Biochemist: The target is a 2Fe-2S ferredoxin-type domain-containing protein from the Bacteroidota/Chlorobiota group: MAIILDIKNLNQKTILLSEKKTILHSLAENNIDWMQACGAKGRCTTCKMIILEGEEYLNSLTEAENKFLAQERLKPHERLACQAMPLENEKATISVKVPKIYQLPHIEYQD

The starting binder is this nanobody: EVQLVESGGGVVQPGGSLRLSCVASRITFSSSIIAWYRQTPGNQRDWLATINSEGQTFYADSVKGRFTVSRDNAKNTVYLQMNSLRPEDTALYYCRDLYSQYWGQGTLVTVSS

Here is the predicted structure of the unmutated complex.
């Protein structure tokens, strides 16, 4: 079984997360437009997602994420979609939402 | 640095048509998401249309049915075909690379008799 990502403020869209891939990779495979100003290299925080539930089913914060956390550019319960990966051999749902400041103009978000 | 250059603006009569071009450089164009905006004096830039990397198109209600966005990845170009133009479409038109957030310099469209 795999981990499902539930994007609460994108019409509760659900996608199946690919093992050994970042969440941003799985979003791209499912044709979901997601902000990423630095090209998914962990050099910016624009691919940020707010974790509502299931944070324990993600990998530990990466070096890039820890740097941003220390700089207060990443807050508790926030992860970068280009850095976060689902743990293997888990069956769970991770719930997230797209922060308002990184929402794209052509997408209808709820809240 | 991402660079976006708009062209194709001009003066057109009501009911007329124009096609705007946005040529992008210094980006990976095939994976880019490009949007068109317009701005009248004293107002914020209004979002009009987006075309994503997969070629899906999205429109604001104010232009749906009259404007069509398209892309030609071989030319690193996004187009905005504007039909049935009205005087209220008079504005400075910008393209924007949504990922990098860079803007072009704009091209002026004037719809008047």
């Amino acid at each position: 079984m795999a981990i499902i990502l539930d994007i609460k403020n994108l019409n509760q869209k659900t996608i199946l997360l690919s093992e050994k891939k970042t969440i941003l990779h799985s979003l791209a495979e499912n044709n979901i437009d997601w902000m990423q100003a630095c090209g998914a290299k962990g050099r910016c925080t624009t691919c940020k997602m707010i974790i509502l539930e299931g944070e324990e089913y993600l990998n530990s914060l990466t070096e890039a994420e820890n740097k941003f956390l220390a700089q207060e550019r990443l807050k508790p319960h926030e992860r970068l979609a280009c850095q976060a990966m689902p743990l293997e051999n888990e069956k769970a749902t991770i719930s997230v939402k797209v922060p308002k400041i990184y929402q794209l103009p052509h997408i209808e978000y709820q809240d | 640095e991402v660079q976006l250059v708009e062209s194709g603006g001009g003066v057109v009569q009501p009911g007329g048509s124009l096609r705007l071009s946005c040529v992008a450089s210094r980006i990976t164009f095939s994976s880019s998401i490009i949007a068109w905006y317009r701005q009248t004096p004293g107002n914020q830039r209004d979002w009009l249309a987006t075309i994503n990397s997969e070629g899906q198109t999205f429109y604001a209600d104010s232009v749906k049915g009259r404007f069509t966005v398209s892309r030609d990845n071989a030319k690193n170009t996004v187009y905005l075909q504007m039909n049935s133009l009205r005087p209220e479409d008079t504005a400075l038109y910008y393209c924007r690379d949504l990922y990098s957030q860079y803007w072009g310099q704009g091209t002026l469209v004037t719809v008047s008799s």

Numbering each chain sequentially, how does it sit?

Structural biologist: Its framework residues Trp47, Thr50 and Phe58 gather around target His106. Ile33 in CDR1 and Asn52 and Glu54 in CDR2 face target Asn31 and Asp33, while CDR3 meets target Met35, Gln36, Leu104 and Pro105. Every structure and effect on binding here is computed by a prediction model, not measured.

Biochemist: What does p.Phe58Pro do to the binder?

Structural biologist: Phe58 rests against target His106. With proline, the design comes out far behind in the prediction and has no reliable placement. Losing the ring may matter, and proline could also distort the strand.

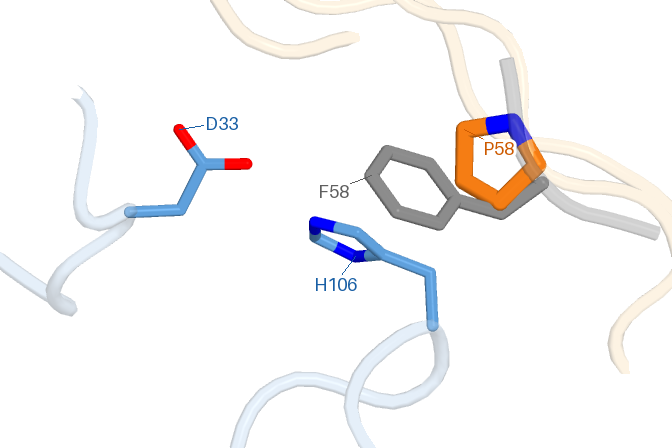
Binder p.Phe58Pro, with the old side chain gray, the new one orange, and target Asp33 and His106 blue. Here and below, any dashes link polar atoms that lie close in one sampled model; the description keeps to bonds found in a majority of the models.

Biochemist: And p.Tyr99Val, in CDR3?

Structural biologist: Tyr99 lies against target Met35 and Gln36. This design falls far behind the incumbent, still the starting sequence, and its docking is uncertain. Valine probably cannot cover the same surface.

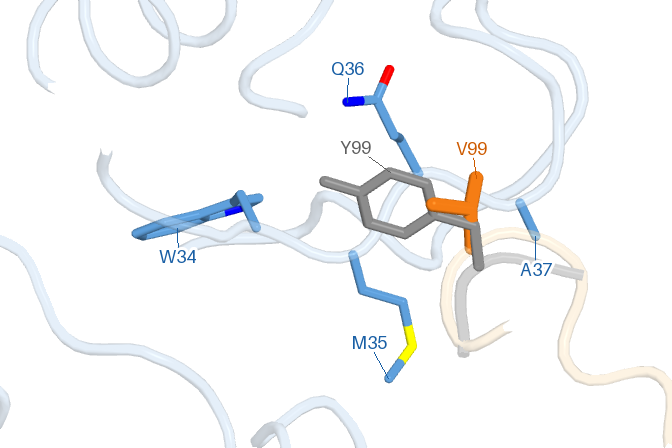
Binder p.Tyr99Val beside target Trp34, Met35, Gln36 and Ala37.

Biochemist: What about p.Ile33Val?

Structural biologist: Binder Ile33 touches target Asp33. The prediction puts valine far behind, without a dependable pose. If one methyl group matters that much, the starting interface may be marginal.

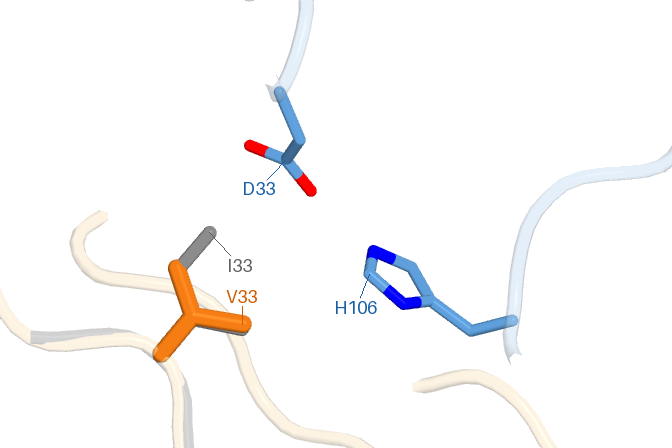
Binder p.Ile33Val overlaid on the incumbent's pose, with target Asp33 and His106.

Biochemist: How does p.Phe58Asn fare?

Structural biologist: It replaces the ring against target His106 and comes out far behind. No convincing complex emerges, perhaps because a small polar amide is a poor substitute for an aromatic face.

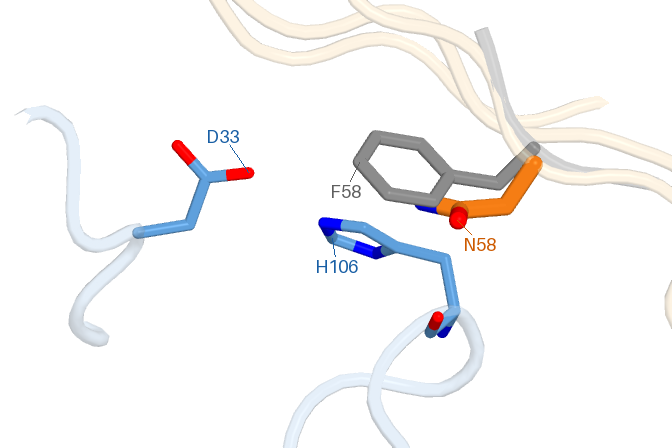
Binder p.Phe58Asn overlaid on the incumbent's pose, with target Asp33 and His106.

Biochemist: And p.Tyr99Leu?

Structural biologist: Exchanging the tyrosine over target Met35 and Gln36 leaves this design far behind too, its placement unresolved. Hydrophobicity alone seems insufficient there.

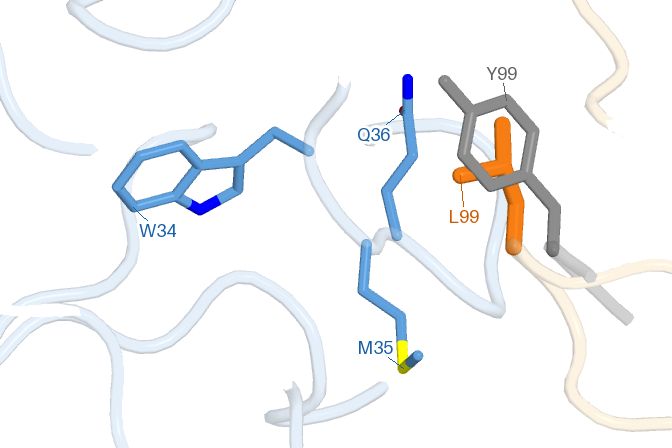
Binder p.Tyr99Leu beside target Trp34, Met35 and Gln36.

Biochemist: What happens with p.Asn52Tyr?

Structural biologist: Asn52 sits against target Asp33 and hydrogen-bonds to it. Tyrosine lands far behind in the prediction, with no trustworthy pose. Its bulk probably cannot reproduce that short polar link.

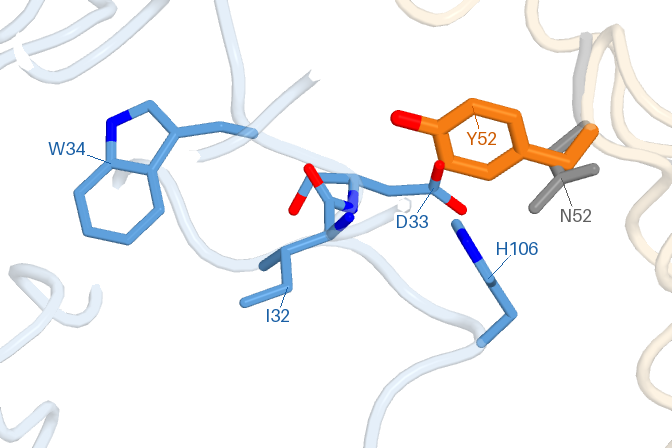
Binder p.Asn52Tyr overlaid on the incumbent's pose, with target Ile32, Asp33, Trp34 and His106.

Biochemist: And p.Glu54Tyr?

Structural biologist: Glu54 touches target Asn31. The design comes out far ahead in the prediction and becomes the incumbent. Tyr54 keeps that contact and hydrogen-bonds to the backbone of target Ala28, in a helix. Elsewhere, binder Tyr99 gains packing and a backbone hydrogen bond with target Trp34. The new anchor may settle the whole interface, and removing a negative charge near target Asp33 may also help.

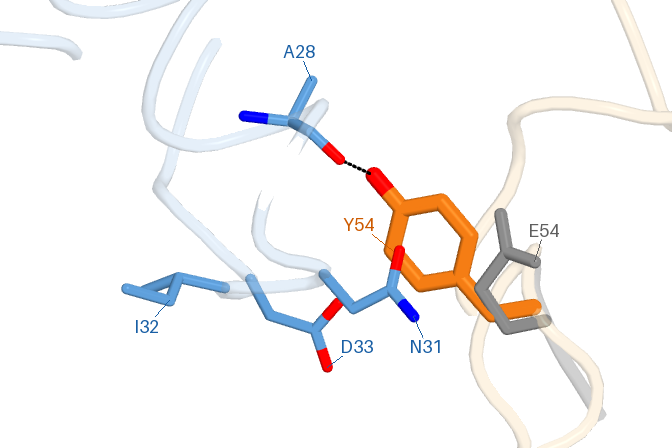
Binder p.Glu54Tyr beside target Ala28, Asn31, Ile32 and Asp33.

Biochemist: With Tyr54 carried forward, what does p.Leu98Val do?

Structural biologist: Leu98, in CDR3, nestles against target Leu104 and Pro105. Valine comes out far behind. It still touches both, but the binder shifts and its Gln101 loses target Met35. The shorter, branched side chain may keep its contacts only by moving the binder.

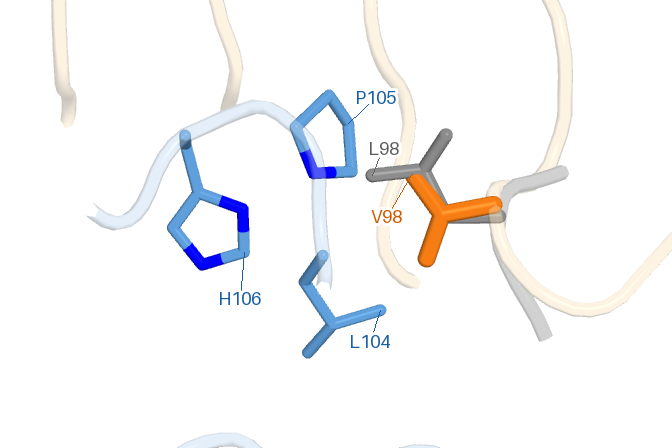
Binder p.Leu98Val beside target Leu104, Pro105 and His106.

Biochemist: And p.Leu98Arg?

Structural biologist: Giving up the leucine on target Leu104 and Pro105 again puts the design far behind. The binder docks differently, and arginine finds no consistent partner. A long, charged side chain probably suits that nonpolar patch poorly.

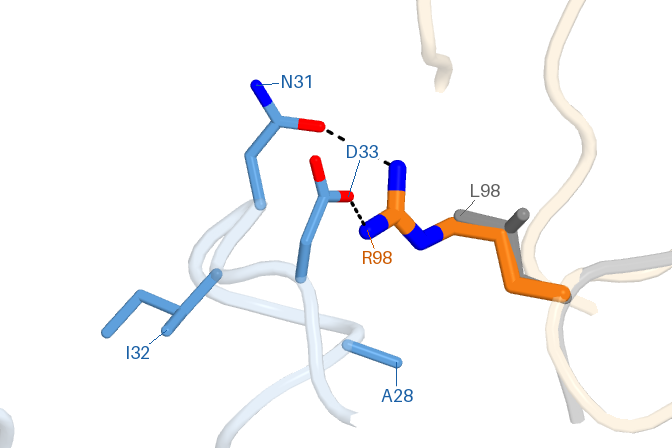
Binder p.Leu98Arg, with the incumbent overlaid on the variant's pose, near target Ala28, Asn31, Ile32 and Asp33.

Biochemist: What about p.Leu98Phe?

Structural biologist: A ring replaces the same leucine against target Leu104 and Pro105. The prediction places it far behind and cannot settle on a pose. Together, these substitutions suggest the site needs leucine's particular size and shape.

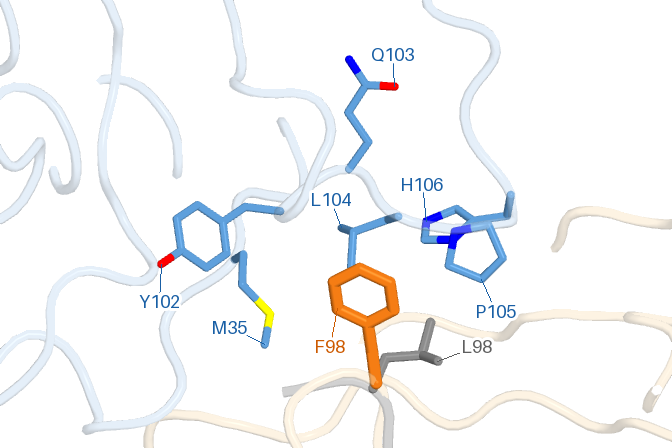
Binder p.Leu98Phe overlaid on the incumbent's pose, with target Met35 and Tyr102 through His106.

Biochemist: How does p.Thr50Val compare?

Structural biologist: Thr50, in CDR2, contacts target His106. The design comes out behind the incumbent. Valine keeps that contact, but binder Leu98 loses target Leu104. Since the two side chains are similarly shaped, threonine's hydroxyl may help maintain the local arrangement.

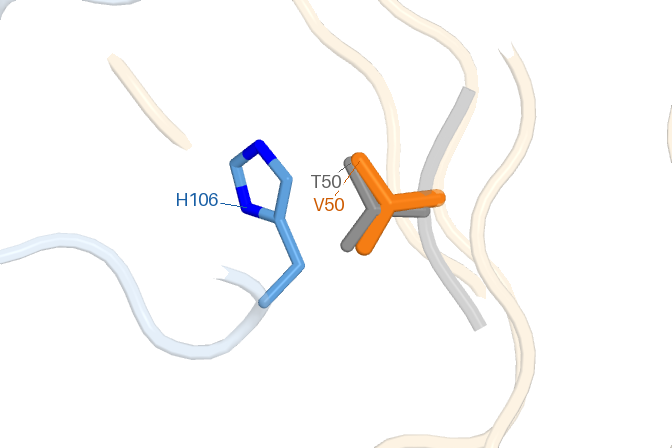
Binder p.Thr50Val beside target His106.

Biochemist: What does p.Ile33Val do on this incumbent?

Structural biologist: It again shortens the isoleucine against target Asp33. This time the design comes out ahead in the prediction and takes over as incumbent. Val33 only grazes target Asp33 and His106, so contacts do not explain the gain. The two backgrounds differ only at binder position 54, suggesting that Tyr54's anchoring lets a smaller residue pay off.

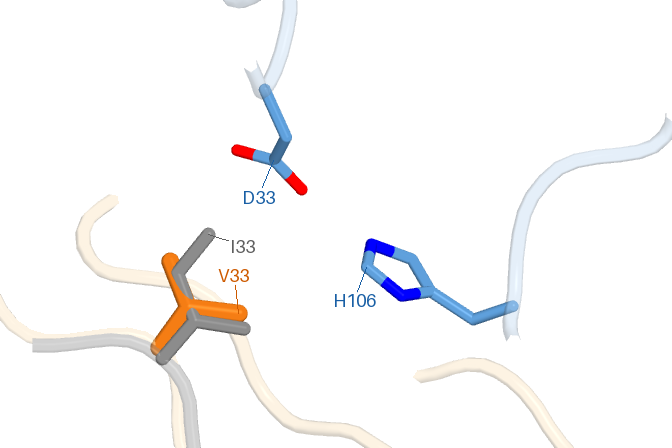
Binder p.Ile33Val beside target Asp33 and His106.

Biochemist: Keeping Val33, what about p.Tyr54Asp?

Structural biologist: Tyr54 bonds to the target's Ala28 backbone and leans on its Asn31. Aspartate drops far behind, with no reliable docking. It probably lacks the reach, and like the original glutamate it puts negative charge near target Asp33.

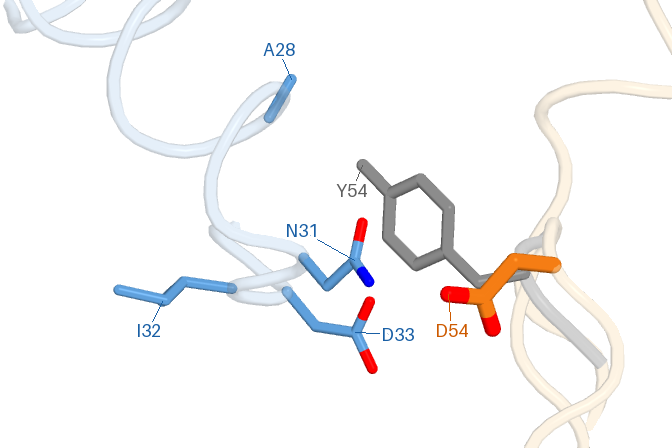
Binder p.Tyr54Asp overlaid on the incumbent's pose, with target Ala28, Asn31, Ile32 and Asp33.

Biochemist: And p.Gln101Glu, in CDR3?

Structural biologist: Gln101 rests on target Met35. Glutamate comes out far behind in the prediction. The pose shifts, and the new residue holds no lasting contact. Its shape is almost unchanged, so charge beside the nonpolar methionine is the likely cost.

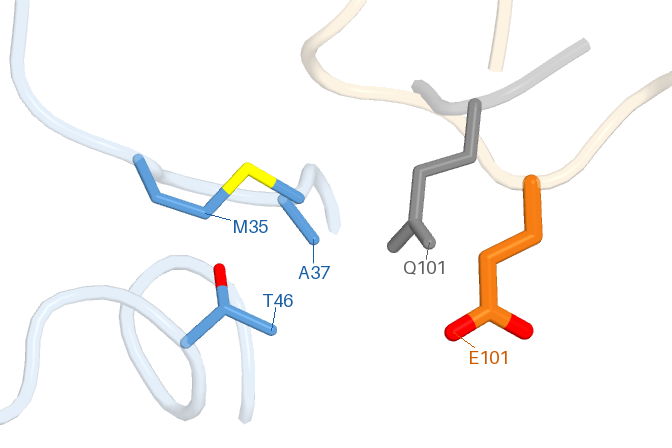
Binder p.Gln101Glu beside target Met35, Ala37 and Thr46.

Biochemist: What does p.Gln101Phe give?

Structural biologist: Replacing the glutamine on target Met35 with a ring leaves the design behind the incumbent. Phe101 touches target Met35, Ala37 and Thr46, and binder Tyr99 gains target Leu104. Those added contacts do not explain the setback, but they show that touching more need not improve predicted binding.

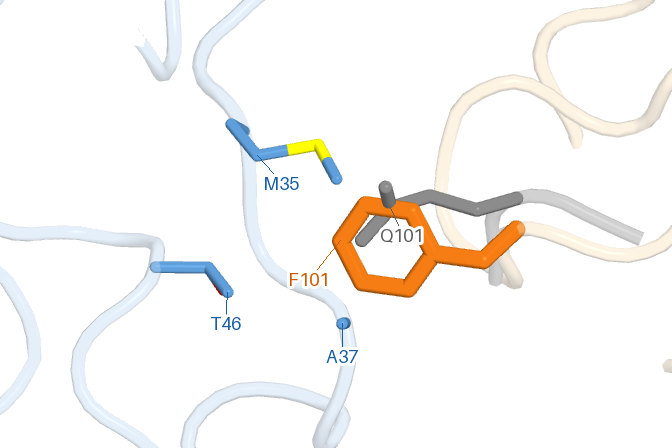
Binder p.Gln101Phe beside target Met35, Ala37 and Thr46.

Biochemist: And p.Phe58Val?

Structural biologist: Phe58, in CDR2, still lies against target His106. Valine comes out far behind, although it also touches that histidine. A small aliphatic group presumably offers less than ring-to-ring packing.

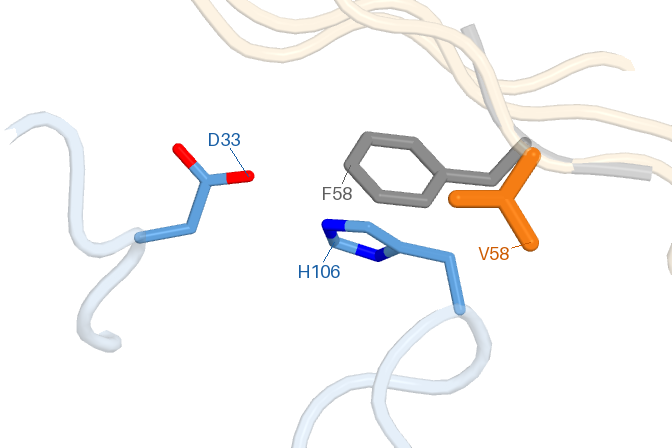
Binder p.Phe58Val beside target Asp33 and His106.

Biochemist: How about p.Phe58Leu?

Structural biologist: This also removes the ring from target His106, and the design trails far behind in the prediction, its placement uncertain. Even a sizeable hydrophobic replacement falls short, which points to a need for the flat aromatic face.

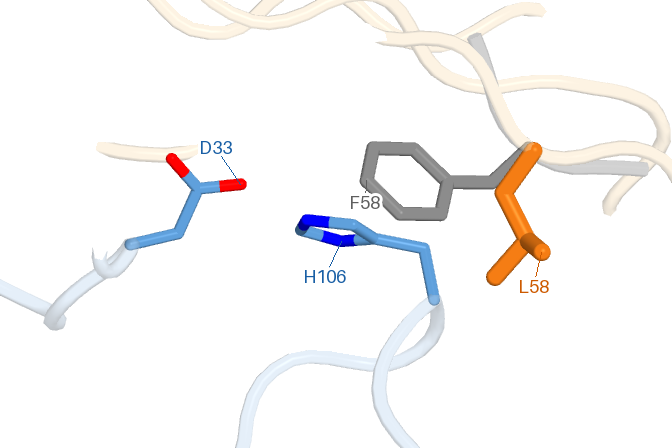
Binder p.Phe58Leu overlaid on the incumbent's pose, with target Asp33 and His106.

Biochemist: Which design is best overall?

Structural biologist: The one carrying p.Ile33Val + p.Glu54Tyr, which comes out far ahead of the start and has a confidently predicted interface: EVQLVESGGGVVQPGGSLRLSCVASRITFSSSVIAWYRQTPGNQRDWLATINSYGQTFYADSVKGRFTVSRDNAKNTVYLQMNSLRPEDTALYYCRDLYSQYWGQGTLVTVSS

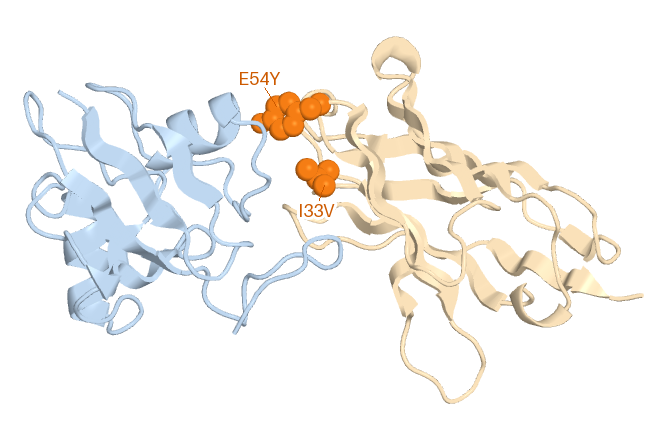
The final complex, with the target pale blue, the binder pale orange, and binder Val33 and Tyr54 as orange spheres.

Biochemist: So what does this target want from a binder?

Structural biologist: The predictions favor hydrogen bonds along the target's Ala28 to Trp34 stretch: binder Tyr54 to the Ala28 backbone, a compact Asn52 to Asp33, and Tyr99 to the Trp34 backbone while also covering Met35 and Gln36. They favor a neutral Gln101 on target Met35, and valine at binder position 33 only alongside Tyr54.

At the target's Leu104 to His106 loop, they favor closely fitted packing: binder Leu98 on Leu104 and Pro105, with Thr50 and aromatic Phe58 on His106. Binder Trp47 also touches target Pro105 and His106, though no design varies it.

They disfavor acidic residues at binder positions 54 and 101, losing the rings at 58 and 99, adding rings at 52 or 101, removing the hydroxyl at 50, and changing size or charge at 98.